Biochemist: The target is quinol monooxygenase from Vibrio.

Target sequence: MIHLTATFHAQPGKEQELKEVLTRALEPTRNEEGCVRYQLFQDKDNACHFVFQEQFKDQQAFELHGKTEHFALLISQIDNLLECEPKLVFFDEL

Starting binder: SNELAELIRLYNAYVSPAVVARFIRDIREAFRRYRAAGFGSPEAREEFEKAIRGLRMYLRFNLIMAKALLEYKLARRRRARALGLSPDQ

Structure prediction before any mutation:
């Protein structure tokens, strides 16, 4: 199992556009055979702050996710919406 | 084991030549439109620059992913050694 979070920060005034772009990635990613969990959250106290909670069957499944057209589309659309670089953190499940 | 070689292997596993070719095609198309406007359209220029930034972001994001995964694997190996467990392979 691969467990990670991916954190995105929208530029002020771009949070609605970022929300729309990130949301469009949900169904295509959930349809990947190796995707176990793919959830998007928006911070209640900071509308510019978004977190994906992601789980993939193994490293190969996560690599295939990174090669999908819907992932490439997502990445192409977010560059001018972000305040800073995305942050990825991998976890062990306790 | 060679950590740099492992990083390169991880990075190559994430970067898709087909996706890169798609980005290059989009850059070419955006440039064609910008040139067709005589290089005088701010909108066409922005679309061209956006297409270039898309490829840059794709490559950079895949490097961020490969580095984060390598660092996680290395931390697990160090923790396993400290606890007397077999290093993760």
């Amino acid at each position: 199992m691969i467990h990670l979070t991916a954190t995105f920060h929208a530029q002020p005034g771009k949070e609605q556009e970022l929300k729309e772009v990130l949301t469009r990635a949900l169904e295509p990613t959930r349809n990947e055979e190796g995707c176990v969990r793919y959830q998007l959250f928006q911070d209640k106290d900071n509308a510019c702050h978004f977190v994906f909670q992601e789980q993939f069957k193994d490293q190969q499944a996560f690599e295939l996710h990174g090669k999908t057209e819907h992932f490439a589309l997502l990445i192409s659309q977010i560059d001018n919406l972000l305040e800073c670089e995305p942050k990825l953190v991998f976890f062990d499940e306790l | 084991s060679n950590e740099l070689a492992e990083l390169i292997r991880l990075y190559n596993a994430y970067v898709s030549p087909a996706v890169v070719a798609r980005f290059i095609r989009d850059i070419r198309e955006a440039f064609r439109r910008y040139r067709a406007a005589g290089f005088g359209s701010p909108e066409a220029r922005e679309e061209f620059e956006k297409a270039i930034r898309g490829l840059r972001m794709y490559l950079r994001f895949n490097l961020i992913m490969a580095k984060a995964l390598l660092e996680y694997k290395l931390a697990r190996r160090r923790r396993a050694r400290a606890l007397g467990l077999s290093p993760d392979q």

Structural biologist: All the structures and binding outcomes we discuss are computed predictions, not measurements.

Biochemist: Is the binder mutation N62Q positive, negative or null for affinity?

Structural biologist: Null, by prediction. In helix 3, Asn62 only grazes target Gly66, while the longer glutamine hydrogen-bonds to its backbone. That brings no clear benefit here, and the starting design remains the parent.

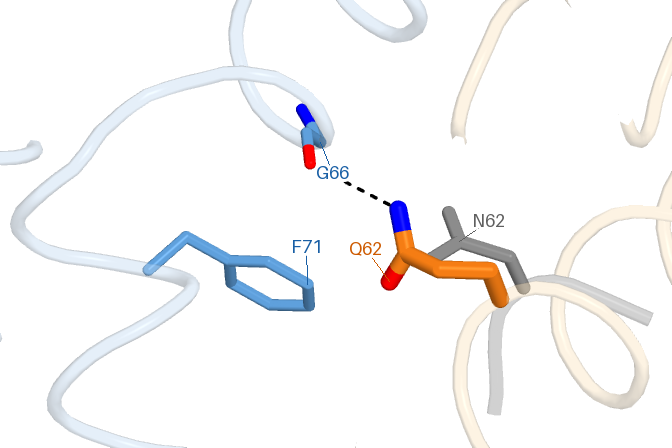
N62Q beside target Gly66 and Phe71, with the old side chain gray, the new one orange and target residues blue. Here and below, any dashes link polar atoms that lie close in one sampled model; only those that persist from model to model count as bonds in the text.

Biochemist: I64E would impair recognition of the target. True?

Structural biologist: True, predicted recognition is impaired. Ile64 in helix 3 packs against target Glu85, whereas glutamate merely brushes target Leu88. Lost packing and repulsion between like charges are plausible causes. Ile64 stays.

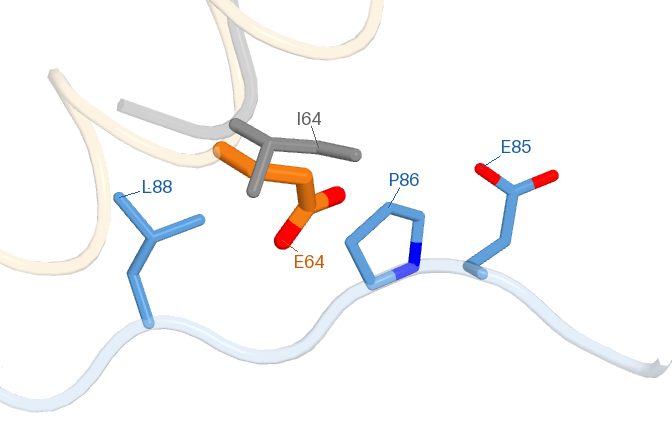
I64E with target Glu85, Pro86 and Leu88.

Biochemist: Does M65R raise, lower or preserve binding?

Structural biologist: It raises predicted binding. Met65 in helix 3 lies against target Phe62, Phe71 and Leu88. Arginine still packs against Phe62 and Leu88 and adds a hydrogen bond to the Phe62 backbone, so its greasy stem and polar tip both seem useful. Binder Tyr58 also gains a bond to the backbone of target Gly66, though binder Ala13 loses its backbone bond to target Lys67. This design becomes the parent.

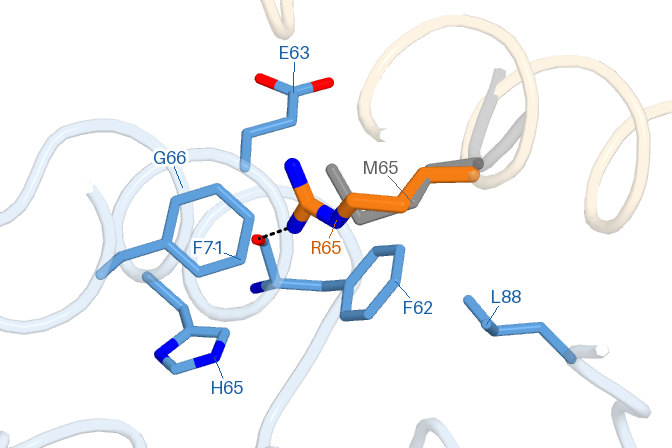
M65R among target residues including Phe62, Gly66, Phe71 and Leu88.

Biochemist: How would you rate Y58H for affinity?

Structural biologist: Strongly negative, in the prediction. Tyr58 in helix 3 rests on target Phe71 and Ile75 and hydrogen-bonds to the Gly66 backbone. With histidine, the binder cannot be placed reliably, so the new contacts are unknown. Perhaps the smaller ring cannot supply both packing and reach. Tyr58 stays.

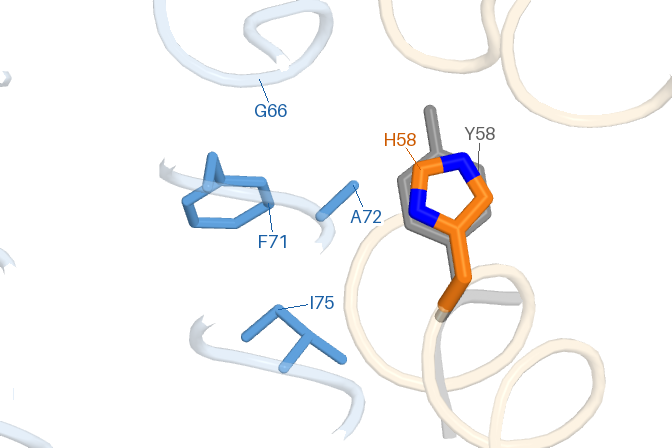
Y58H with target Gly66, Phe71, Ala72 and Ile75.

Biochemist: Is it true that R76K would impair recognition?

Structural biologist: Not true; modelled recognition stays steady. Either side chain forms a salt bridge from helix 3 to target Asp92, suggesting that either positive group serves. The parent is unchanged.

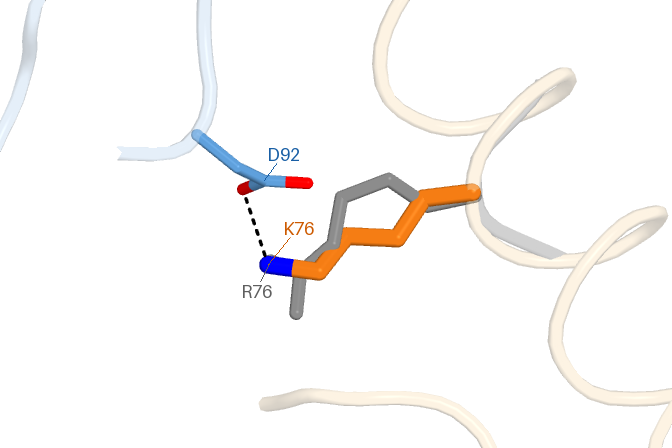
R76K beside target Asp92.

Biochemist: Tell me whether A13Y raises, lowers or preserves binding.

Structural biologist: It lowers computed binding. In the parent, Ala13 in helix 1 hardly reaches target Glu63 and Lys67. Tyrosine packs against both and restores the backbone bond to Lys67. However, binder Tyr58 and Lys73 lose their hydrogen bonds to target Gly66 and Gln59, and binder Tyr72 leaves target Phe91. The bulky ring may shift how helix 3 sits. Ala13 stays.

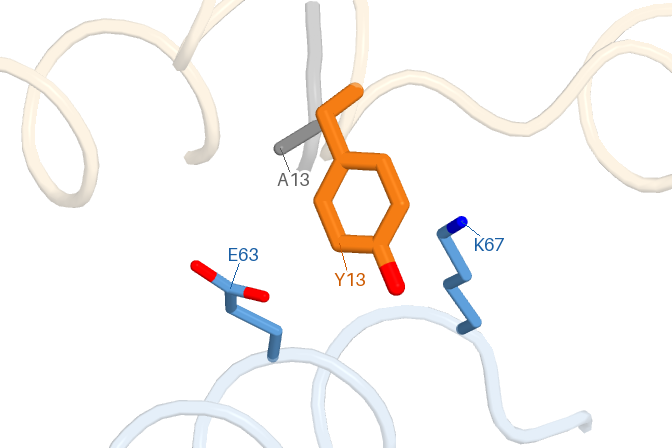
A13Y with target Glu63 and Lys67.

Biochemist: Rate N62Q on the parent that carries Arg65.

Structural biologist: Positive for predicted affinity, so it joins the parent. Asn62 here just skims target Phe71, and glutamine again bonds to the target's Gly66 backbone. Binder Ala13 regains its bond to target Lys67, while binder Arg22 loses its salt bridge to target Glu69. The same mutation was neutral alongside Met65, so Arg65 may seat the helix where the new bond pays off.

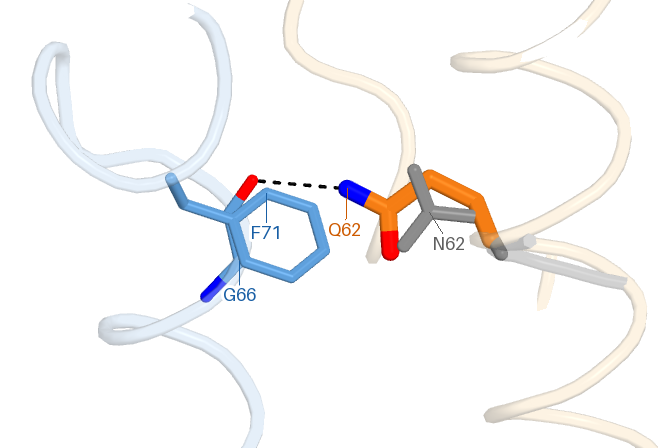
N62Q in the Arg65 binder, with target Gly66 and Phe71.

Biochemist: Suppose I say R56A would impair recognition. True?

Structural biologist: Not true; recognition is expected to hold. Arg56 in helix 3 forms a salt bridge with target Asp79, and alanine makes no lasting contact. Binder Met57 also loses touch with Asp79, while the Arg22 bridge to target Glu69 returns. The Arg56 bridge appears dispensable or compensated. The parent stands.

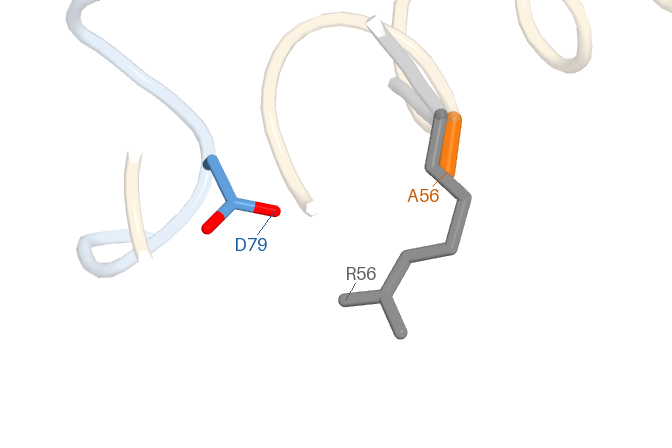
R56A beside target Asp79.

Biochemist: Would Y72F raise, lower or preserve binding?

Structural biologist: Preserve it, as modelled. Tyr72 in helix 3 packs against target Phe90 and Asp92 and hydrogen-bonds to the latter. Phenylalanine gives up that bond but keeps the packing and adds target Phe91, so the hydroxyl seems optional. The parent keeps tyrosine.

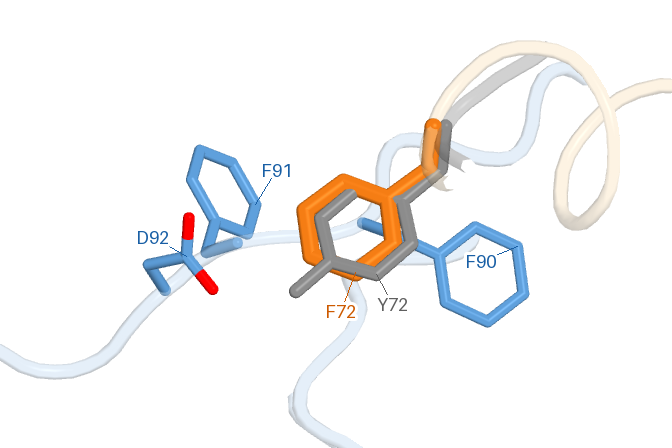
Y72F with target Phe90, Phe91 and Asp92.

Biochemist: Positive, negative or null for R56V?

Structural biologist: Null for computed affinity. Like alanine, valine drops the bridge to target Asp79 and finds no stable partner, with the same changes at binder Met57 and Arg22. A branched hydrophobic group apparently adds nothing here, and it is not adopted.

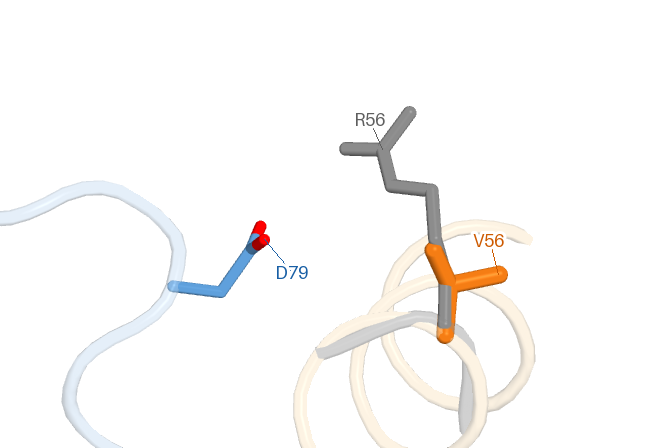
R56V beside target Asp79.

Biochemist: On the present parent, R76K would impair recognition. True?

Structural biologist: Not true; predicted recognition is steady again. Lysine takes over arginine's salt bridge to target Asp92, and binder Arg22 pairs with target Glu69. Arg76 is retained.

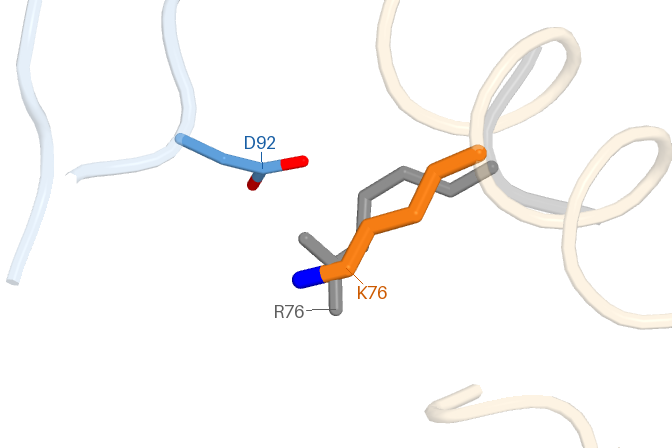
R76K in the Gln62 binder, with target Asp92.

Biochemist: Does F61Y raise, lower or preserve binding?

Structural biologist: It preserves predicted binding. Phe61 in helix 3 sits in a hydrophobic patch of target Phe8, Phe71, Ile75, Pro86 and Leu88. Tyrosine meets the same residues without adding a hydrogen bond, so the shared ring probably does the work. Phe61 stays.

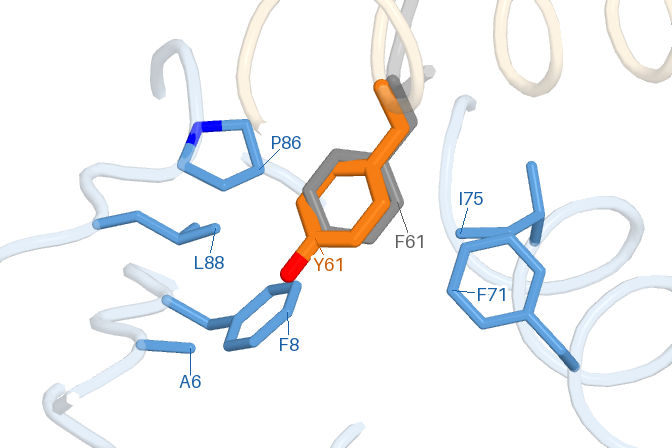
F61Y among target Ala6, Phe8, Phe71, Ile75, Pro86 and Leu88.

Biochemist: How does R60Y rate for affinity?

Structural biologist: Negative, by prediction. Arg60 in helix 3 packs against target Glu85 and forms a salt bridge with it. Tyrosine keeps the packing but offers a neutral hydrogen bond, probably a poorer match for a carboxylate. Binder Arg53 also loses its bond to target Asn80, and binder Met57 its contact with target Pro86. Arg60 stays.

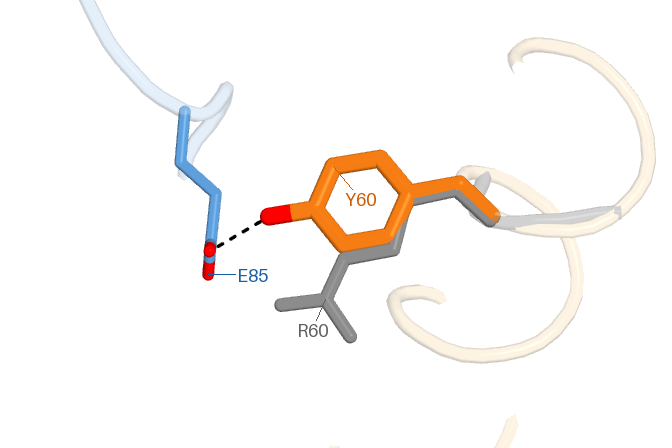
R60Y beside target Glu85.

Biochemist: A68V would impair recognition. Is that so?

Structural biologist: Yes, modelled recognition is impaired. Both residues pack from helix 3 against target Leu88 and Phe90. With valine, the binder's neighbouring Ile64 and Leu69 gain packing, but its Phe61 leaves target Phe8 and its Arg53 loses the bond to target Asn80. The extra bulk may nudge the helix out of a close fit. Ala68 stays.

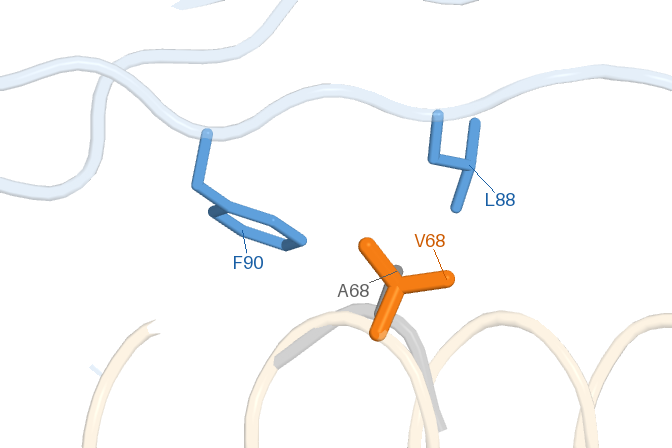
A68V with target Leu88 and Phe90.

Biochemist: Say whether Y14L raises, lowers or preserves binding.

Structural biologist: It raises expected binding and is carried forward. Leucine in helix 1 packs against target Phe62 and Glu63, just as tyrosine does. Binder Leu69 now reaches Phe62 too, though the Arg53 bond to target Asn80 goes. The smaller side chain may let the helices settle around Phe62, but the contacts alone don't explain the gain.

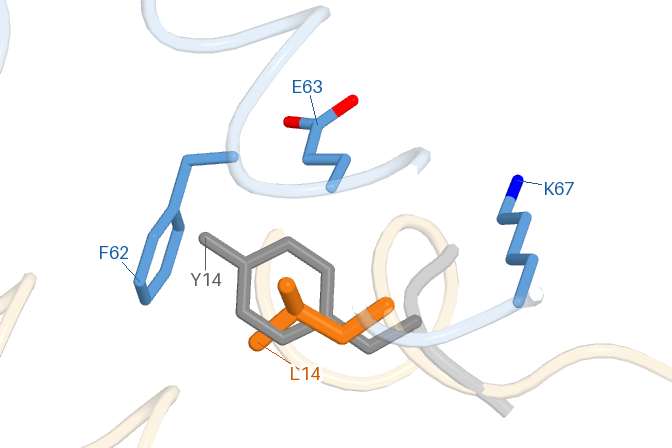
Y14L with target Phe62, Glu63 and Lys67.

Biochemist: Is S86P positive, negative or null?

Structural biologist: Null for predicted affinity. Neither serine nor proline in this binder loop makes persistent contact with the target, which probably explains it. The parent keeps Ser86.

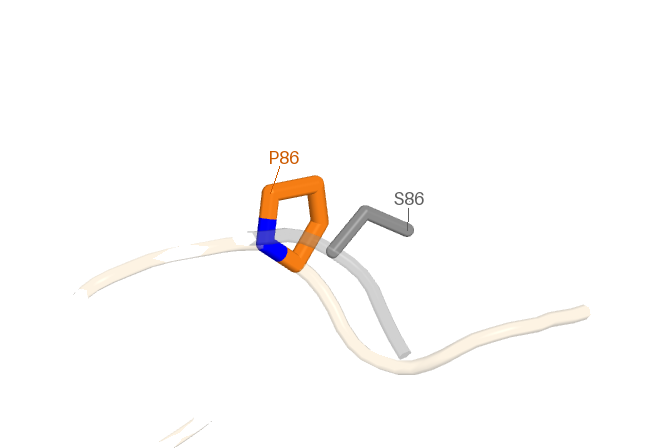
S86P, with no target residue near enough to be drawn.

Biochemist: Which design comes out best overall?

Structural biologist: The one carrying M65R, N62Q and Y14L. It is predicted to bind far better than the starting design, and its interface is modelled with confidence.

Final binder: SNELAELIRLYNALVSPAVVARFIRDIREAFRRYRAAGFGSPEAREEFEKAIRGLRMYLRFQLIRAKALLEYKLARRRRARALGLSPDQ

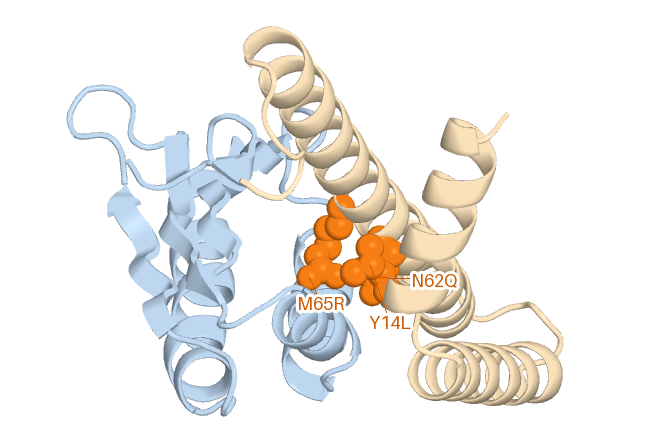
The whole final complex, with the target pale blue, the binder pale orange and the side chains changed by Y14L, N62Q and M65R as orange spheres.

Biochemist: So what does this target want from a binder?

Structural biologist: The predictions favor an interface carried by helix 3, with an aromatic ring at binder position 61 in the target's hydrophobic patch, flanked by Met57 and Ile64. Nearby, they favor side chains long enough to pack and also hydrogen-bond to the target's backbone: Tyr58, Arg65 and, once Arg65 is present, Gln62. Leucine at 14 suits target Phe62, and either tyrosine or phenylalanine at 72 suits target Phe90. Arg60 complements target Glu85, and arginine or lysine at 76 complements target Asp92.

Binder positions 56 and 86 tolerate the replacements tried. The predictions argue against added bulk at Ala13 or Ala68, glutamate at 64, tyrosine at 60 and, most strongly, histidine at 58.